# Editing an antibody Fv against a ribosome hibernation-promoting factor

The target is a ribosome hibernation-promoting factor of the HPF/YfiA family, from an unclassified Paraclostridium.

Target sequence: MNIRVIGKNINPTESINAKIESKMEKLQQYLNVDTDVKVTISAEKEKQTVEVTVLPIKGPIIRAEEGQKDLYSAIDGVYDKLYKQLRKYKTRSKNRKIVIKV

Starting Fv, numbered sequentially along each chain: VH: QVQLVQSGGEVKKPGASVKVSCKASGYTSTFSSVSWVRQAPGQGLEWMGWILPSNGYTNYEQKFQGRVTMTTDTSTGTAYMELRSLTSDDTAVYYCARGNRFPGSSYNSQPFHVWGQGTTVTVSS VL: DIQLTQSPDSLAVSLGERATINCKSSQSLLSIFLEINYLAWYQQKPGQPPKLLIYWASTRASGVPDRFSGSGSGTDFTLTISSLQAEDVAVYYCQQLYTSPYTFGGGTKVDIK

Structure prediction before any mutation:
């Protein structure tokens, strides 16, 4: 996967980028190696939000968003949401592939 | 400052195997792949594949699939490339290369900021 | 697989003059979504490993002189040396990093005229 991190009112630090990369690596098994991923980080007063949009080569766009008081917790939350979506999609795809049409 | 130091040159006979090592000195990102690139005498650069040190996942160029094995030893910071069933067409300089971390970087599509010195493999009968 | 065609195969340029190297991709290297062109340029001198010059089509790597510049988007890319120096005599390669296998162009040899 290819990840771009964009900060809105926040400049992504090395430690933030490292945590995002570590979490997204755990999703690599569900994605094509060349899948584009956009991560948007924003700060508003007391809320820090992480939005992740995955543009798969085939299938629907996958999006998740998490807001928390701290950015590291928001990254954990958005990962959990993405993991649940990706796992569910892979399970459904396997079941529906049993019925092959020309 | 990261440096990649490769094992010494080797002379092999057709049908043999070669295993080239690539050791990182200094800090490297566990999320940057290690790529292997070869260059035959007087020829251009040929990408062979990559390995991701954090999980051992590999991606090989199709012409090497079945003949190449890439591995890592994360405890020593060393990557290995083994090429089997050698022919004279495998005579080349073999490089390891990897990217450095920078903001907004990609995992698998990082440019090759750091290169090893190269390992000359000569295959002759 | 994505093929990269470099032109010319070789180039002779007078010292202080402009050198222009082209790289054409068989497929677009642009991620519209990320706004990145997945193209890099390398310099290789005899007996040495390649050295990264440019990434993302136009971003100069650290320590690379500002006489080196990259341009282009999609399928057509250019490396420009604005004022050729003696130490710039080398072979130059483009590489696509859009999709595996991460192929290289055939190279362009730059010499002094």
């Amino acid at each position: 996967m290819n990840i771009r991190v964009i900060g809105k009112n926040i400049n992504p630090t090395e430690s933030i980028n490292a945590k995002i990369e570590s979490k997204m690596e755990k999703l690599q098994q569900y994605l094509n190696v060349d899948t584009d991923v956009k991560v948007t980080i924003s700060a508003e007063k007391e809320k820090q939000t992480v939005e992740v949009t995955v543009l798969p080569i085939k299938g629907p766009i996958i999006r998740a968003e998490e807001g928390q008081k701290d950015l590291y917790s928001a990254i954990d939350g958005v990962y959990d949401k993405l993991y649940k979506q990706l796992r569910k999609y892979k399970t459904r795809s396997k079941n529906r592939k049993i019925v092959i049409k020309v | 400052q990261v440096q990649l130091v490769q094992s010494g040159g080797e002379v092999k006979k057709p049908g043999a195997s070669v295993k080239v090592s690539c050791k990182a000195s200094g800090y490297t990102s566990t999320f940057s792949s290690v790529s292997w690139v070869r260059q035959a005498p007087g020829q251009g650069l040929e990408w062979m594949g990559w390995i991701l040190p954090s999980n051992g996942y590999t991606n090989y160029e199709q012409k090497f699939q079945g003949r190449v094995t890439m591995t890592t030893d994360t405890s020593t910071g060393t990557a290995y490339m083994e090429l089997r069933s050698l022919t004279s067409d495998d005579t080349a300089v073999y490089y390891c290369a990897r990217g450095n971390r920078f903001p907004g970087s990609s995992y698998n599509s990082q440019p090759f900021h750091v290169w090893g010195q190269g390992t000359t493999v000569t295959v002759s009968s | 697989d994505i093929q990269l065609t470099q032109s010319p195969d070789s180039l002779a340029v007078s010292l202080g003059e402009r050198a222009t190297i082209n790289c054409k991709s068989s497929q677009s290297l642009l991620s519209i979504f990320l706004e990145i062109n997945y193209l890099a340029w390398y310099q290789q001198k005899p007996g040495q490993p390649p050295k990264l010059l440019i990434y993302w089509a136009s971003t100069r790597a650290s320590g690379v002189p500002d006489r080196f510049s990259g341009s282009g988007s999609g399928t057509d890319f250019t490396l420009t040396i604005s004022s050729l120096q003696a130490e710039d005599v080398a072979v130059y390669y483009c590489q696509q990093l859009y999709t595996s296998p991460y192929t290289f162009g055939g190279g362009t040899k730059v010499d002094i005229k």

All structures and outcomes here were predicted by computation, and none has been tested experimentally.

1. The first candidate, VL F33L/Y38L, left predicted affinity essentially unchanged. In CDR-L1, Leu33 covered the same target strand residues as Phe33 (Asp36, Val37, Lys38, Thr53 and Leu55) but lacked its backbone hydrogen bond to Lys38. VL Leu38 only grazed target Asn2, against which tyrosine had packed. The starting design remained the parent sequence.

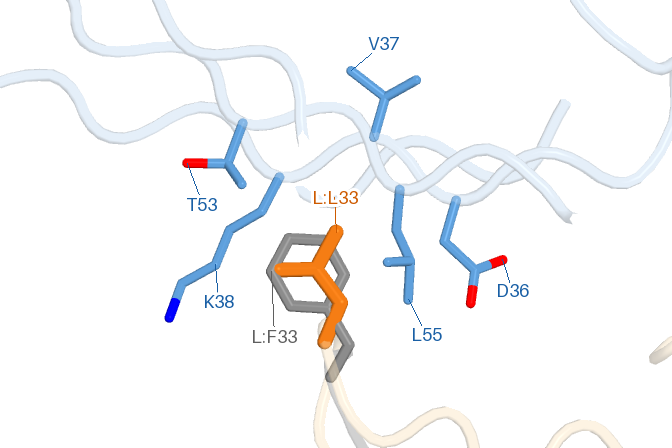
VL F33L beside target Asp36, Val37, Lys38, Thr53 and Leu55, with the old side chain gray, the new one orange and target residues blue. The close-ups each come from a single predicted structure, whose polar contacts are dashed; the text follows the consensus of the predictions, so the two can differ.

2. VH S33Y made no appreciable difference to predicted affinity and was not kept. In CDR-H1, serine had made no stable contact, whereas tyrosine hydrogen-bonded to the target backbone at Met1 and Val33. The Fv shifted, however, and lost contacts with target Ile3, Ala18 and Gln28, which may have offset the gain.

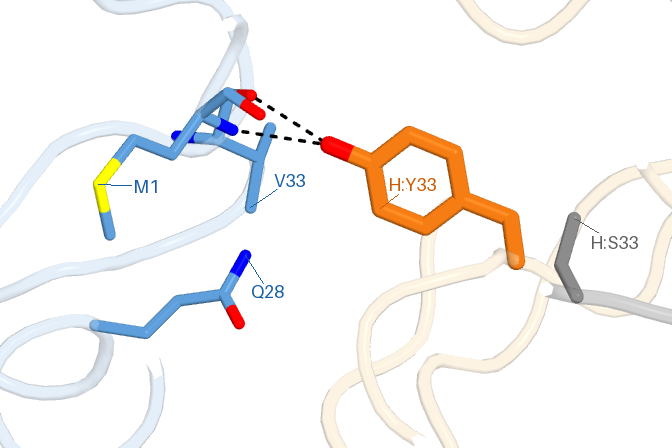
VH S33Y with target Met1, Gln28 and Val33.

3. With VL I36E, predicted affinity fell, and the edit was discarded. This CDR-L1 isoleucine had packed against target Arg4. Glutamate might seem a natural partner for arginine, but the complex could no longer be placed reliably. Nonpolar contact with the arginine's long side chain may have mattered more than charge pairing.

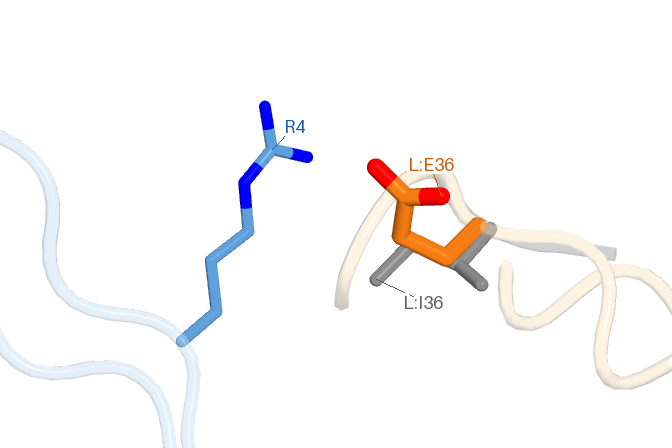
VL I36E with target Arg4.

4. VL Y38G was predicted to bind more weakly and was dropped. Glycine, having no side chain, gave up the packing against target Asn2. A new backbone hydrogen bond from VL Glu35 to target Arg4 apparently did not compensate.

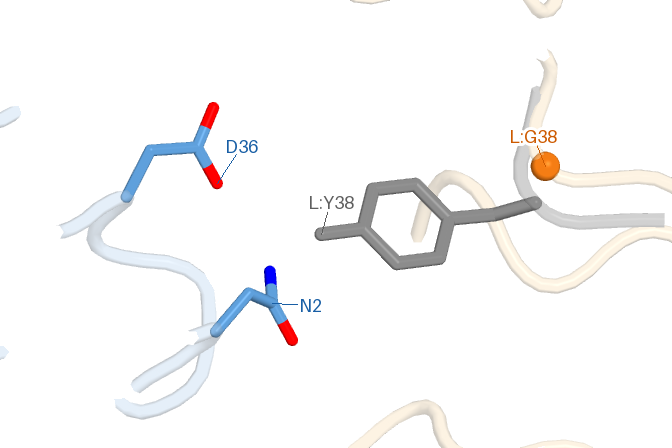
VL Y38G with target Asn2 and Asp36.

5. Predicted affinity fell sharply for VH L52H/VL S31L, and neither edit was kept. VH Leu52, in CDR-H2, had only brushed target Glu25, while VL Ser31, in CDR-L1, had hydrogen-bonded to target Asp36. Leucine's side chain cannot make that bond, but with two edits and no dependable model of the complex, the cause remained uncertain.

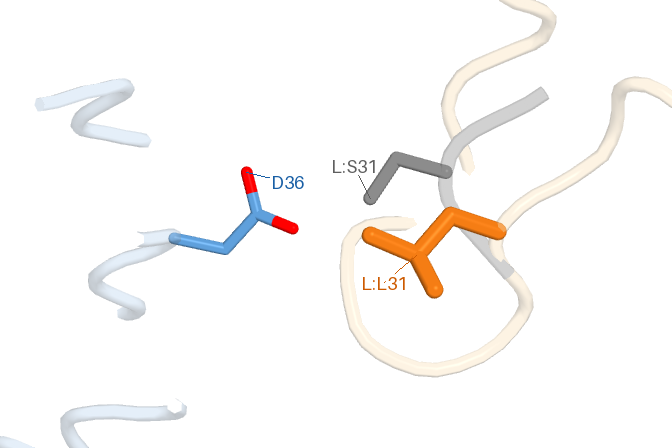
VL S31L with target Asp36.

6. VH P111R was predicted to bind more tightly and became the parent sequence. Neither residue at this CDR-H3 position touched the target consistently. The Fv shifted, gaining a backbone hydrogen bond from VL Glu35 to target Arg4 but losing contacts with target Ala18, Glu21 and Glu25. These changes did not explain the gain, though removing proline may have freed the loop.

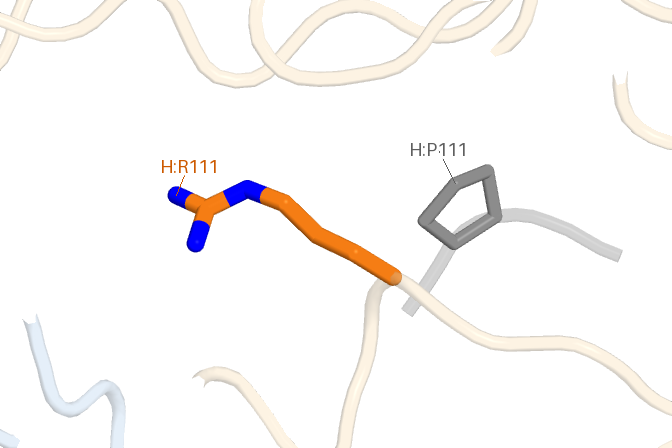
VH P111R, with no target residue near enough to be drawn.

7. The candidate VH S109P/VL Y102H had lower predicted affinity and was set aside. VH position 109 made no lasting contact before or after. In CDR-L3, Tyr102 had packed against and hydrogen-bonded to target Asp34, and the shorter histidine did neither. That loss was a plausible cause, but proline could also have constrained CDR-H3, and the Fv had moved.

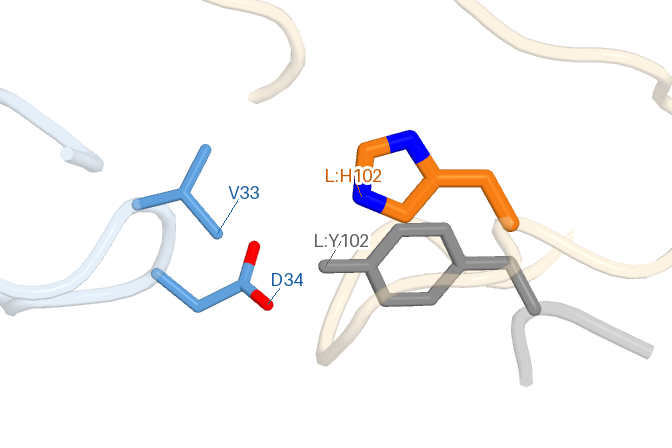
VL Y102H with target Val33 and Asp34.

8. Predicted affinity rose with VH S33Y/VL T99R, which became the parent sequence. VH Tyr33 supplied hydrogen bonds that serine had lacked, to target Gln28 and the Met1 backbone. In CDR-L3, Thr99 had scarcely reached target Asp34 and Lys101, whereas Arg99 packed against Asp34 and Ile57, placing positive charge near an acid. S33Y alone had been neutral, but in a different parent sequence, so neither edit could take sole credit.

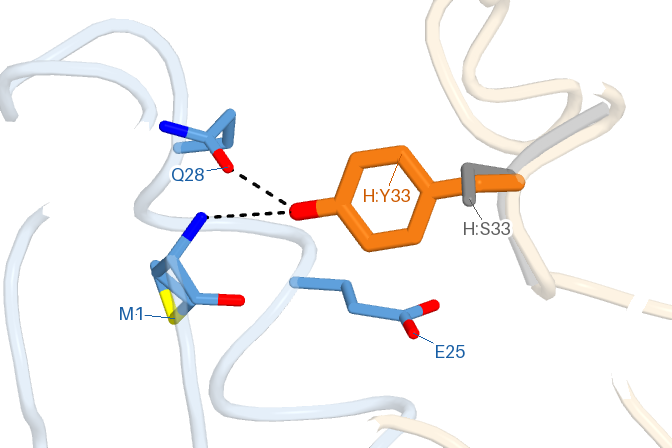
VH S33Y with target Met1, Glu25 and Gln28, the old binder overlaid on the new pose.

9. VL F33L alone was predicted to bind about as tightly as the parent sequence and was not adopted. Leucine preserved the packing against target Asp36, Lys38, Thr53 and Leu55, again without the backbone bond to Lys38, while VH traded contacts at target Gln28 and Val33 for others at Glu21 and Glu25. An aromatic ring thus seemed dispensable here.

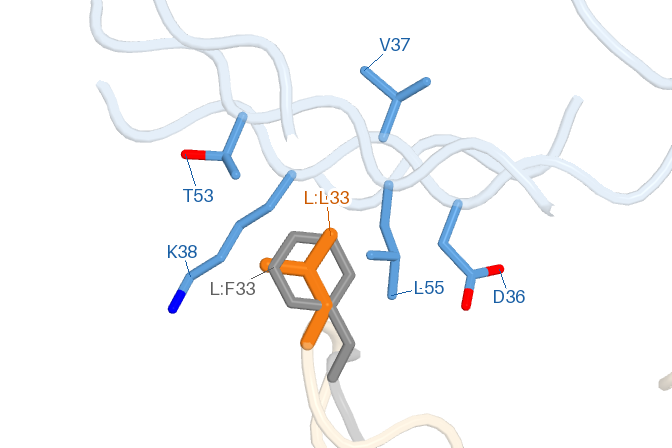
VL F33L with target Asp36, Val37, Lys38, Thr53 and Leu55.

10. Predicted affinity held steady with VH Y107S, and the parent sequence stood. This CDR-H3 residue kept its backbone hydrogen bond to Glu21 in the target helix. Serine replaced the ring's packing on that glutamate with another hydrogen bond, apparently an even exchange.

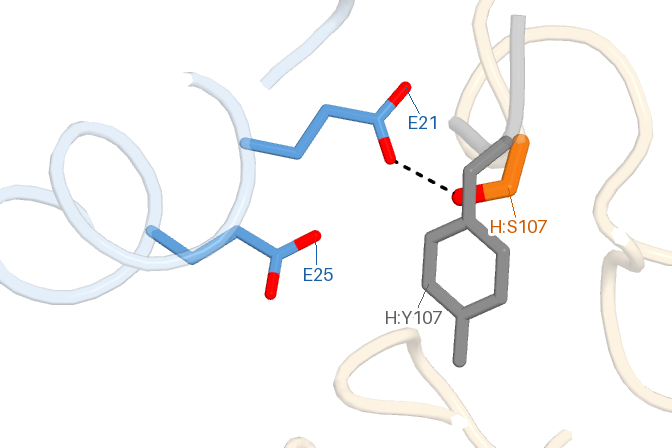
VH Y107S with target Glu21 and Glu25.

11. VL S100H raised predicted affinity and was carried forward. In CDR-L3, serine had bonded to target Asp34 only through its backbone. Histidine retained that bond, added a side-chain hydrogen bond to Asp34 and packed against target Val33. A ring offering both a polar group and a flat face probably suited this loop, although the Fv also shifted and VH Tyr33 lost its bond to target Met1.

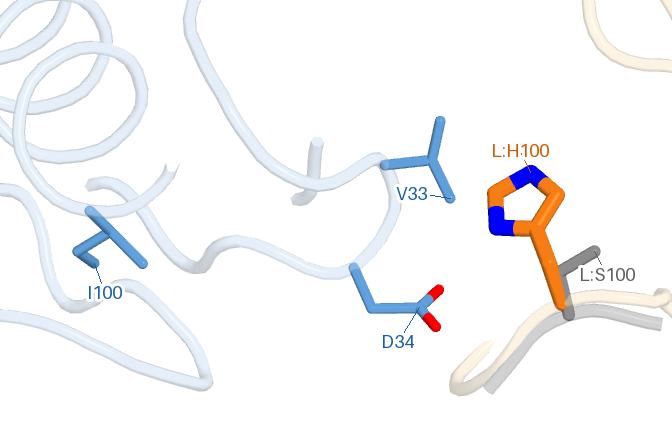
VL S100H with target Val33, Asp34 and Ile100.

12. For VH P103R/VL Y38H, predicted affinity hardly moved, and neither edit was retained. In CDR-H3, Pro103 had lightly touched target Ser15, and arginine found no stable partner. VL His38 packed against target Asn2 as tyrosine had, suggesting that several side chains could fill this space.

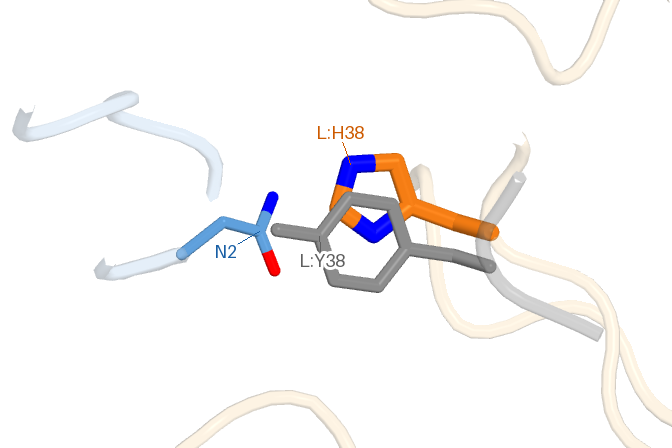
VL Y38H with target Asn2.

13. VH S105D/VL F33V was predicted to bind much more weakly and was rejected. In CDR-H3, Ser105 had just reached target Glu14, whereas aspartate made no stable contact and may have been repelled. VL Val33 retained only target Leu55, losing Asp36, Lys38 and Thr53, as the Fv shifted. Valine was probably too short to span the strands, but the two effects could not be separated.

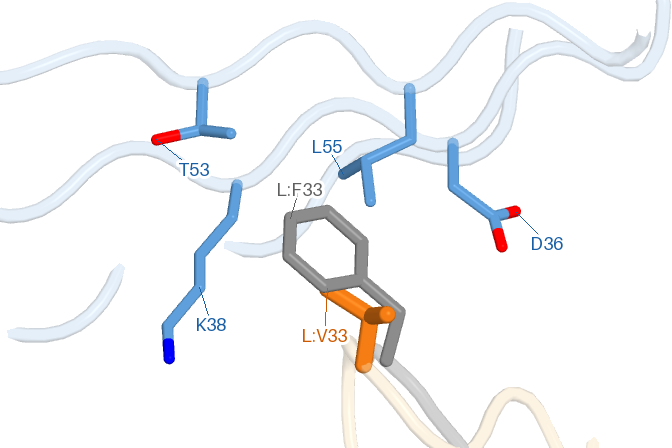
VL F33V with target Asp36, Lys38, Thr53 and Leu55.

14. VH S105N left predicted affinity much as it was and was not kept. Asparagine gave up serine's marginal contact with target Glu14, while VL Arg99 gained a hydrogen bond to the target Asp34 backbone. VH position 105 appeared to tolerate an uncharged polar replacement.

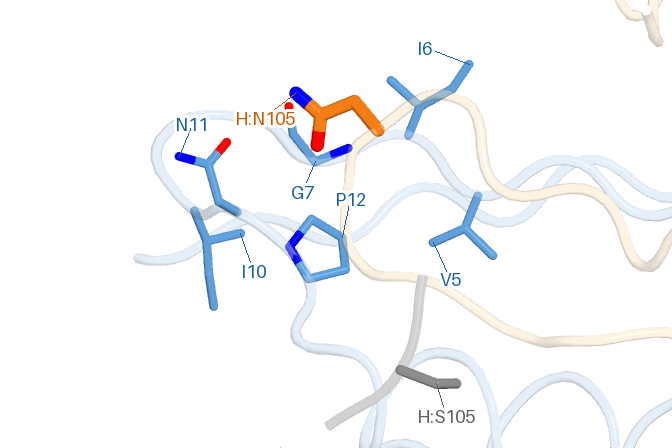
VH S105N with target Val5, Ile6, Gly7, Ile10, Asn11 and Pro12, the old binder overlaid on the new pose.

15. VL F33L/Y38L, the pair from the first candidate, was now predicted to bind more tightly and became the parent sequence. VL Leu33 lost the backbone bond to target Lys38 but added Val37 to its packing. VL Leu38 maintained tyrosine's packing against target Asn2, and the backbone of VL Leu97 gained a hydrogen bond to that asparagine. The intervening edits may have positioned the Fv so that the smaller side chains fitted better.

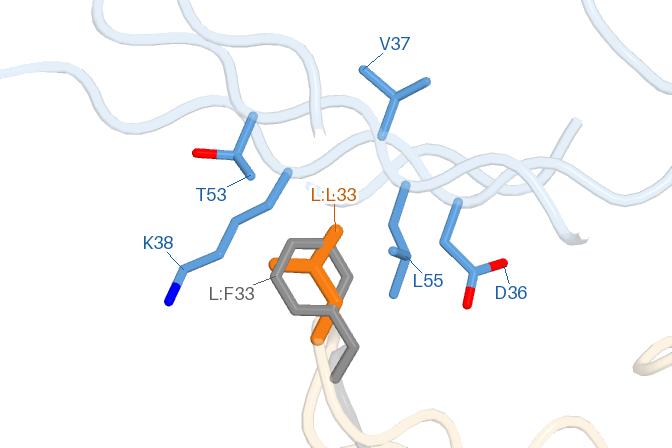
VL F33L with target Asp36, Val37, Lys38, Thr53 and Leu55.

16. VH N59E lowered predicted affinity and was discarded. In CDR-H2, asparagine had packed against target Val33, a contact glutamate did not maintain. VH Tyr57 also lost target Gln29, and VH Arg111 lost a bond it had acquired to the target Met1 backbone, although VL Tyr102 bonded to target Asp34. A negative charge was probably ill suited to the nonpolar valine.

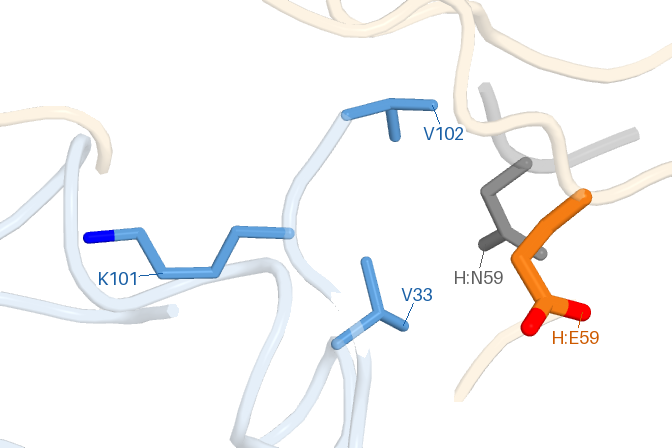
VH N59E with target Val33, Lys101 and Val102.

The best design was candidate 15, carrying VH S33Y/P111R and VL F33L/Y38L/T99R/S100H. It was predicted to bind far more tightly than the starting design, with a confidently modelled interface.

Final sequence: VH: QVQLVQSGGEVKKPGASVKVSCKASGYTSTFSYVSWVRQAPGQGLEWMGWILPSNGYTNYEQKFQGRVTMTTDTSTGTAYMELRSLTSDDTAVYYCARGNRFPGSSYNSQRFHVWGQGTTVTVSS VL: DIQLTQSPDSLAVSLGERATINCKSSQSLLSILLEINLLAWYQQKPGQPPKLLIYWASTRASGVPDRFSGSGSGTDFTLTISSLQAEDVAVYYCQQLYRHPYTFGGGTKVDIK

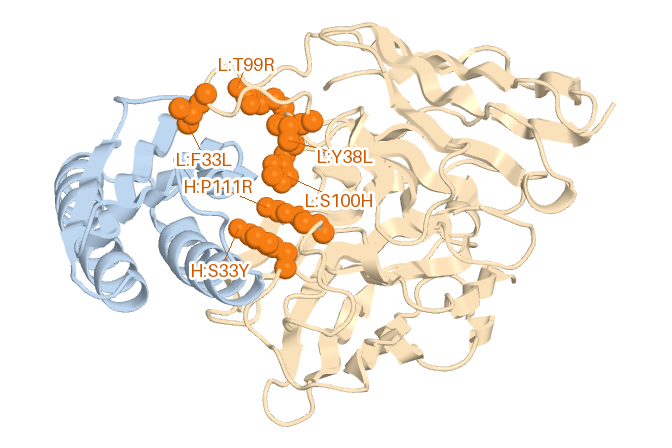
The final complex, with the target pale blue, the binder pale orange and side chains that differ from the start as orange spheres.

On the target's strands, the predictions favored a nonpolar side chain of at least leucine's reach at VL 33, spanning target Asp36 to Lys38, Thr53 and Leu55. They favored packing by VL Ile36 against target Arg4 and by a substantial side chain at VL 38 against Asn2, with VL Ser31 retained as a hydrogen-bond donor to Asp36. At the target's Val33–Asp34 loop, they favored VL His100 and uncharged VH Asn59, accompanied by VL Arg99.

Along the target helix, the best model placed VH Arg101 in salt bridges with Glu21 and Glu25, and VH Tyr33, Trp50, Leu52 and Tyr57 around Gln28. Arginine was preferred to proline at VH 111, and in that model bonded to the target Met1 backbone.

The predictions argued against glutamate at VL 36 or VH 59 and glycine at VL 38. They also disfavored VH L52H/VL S31L, VH S109P/VL Y102H and VH S105D/VL F33V, though only as pairs.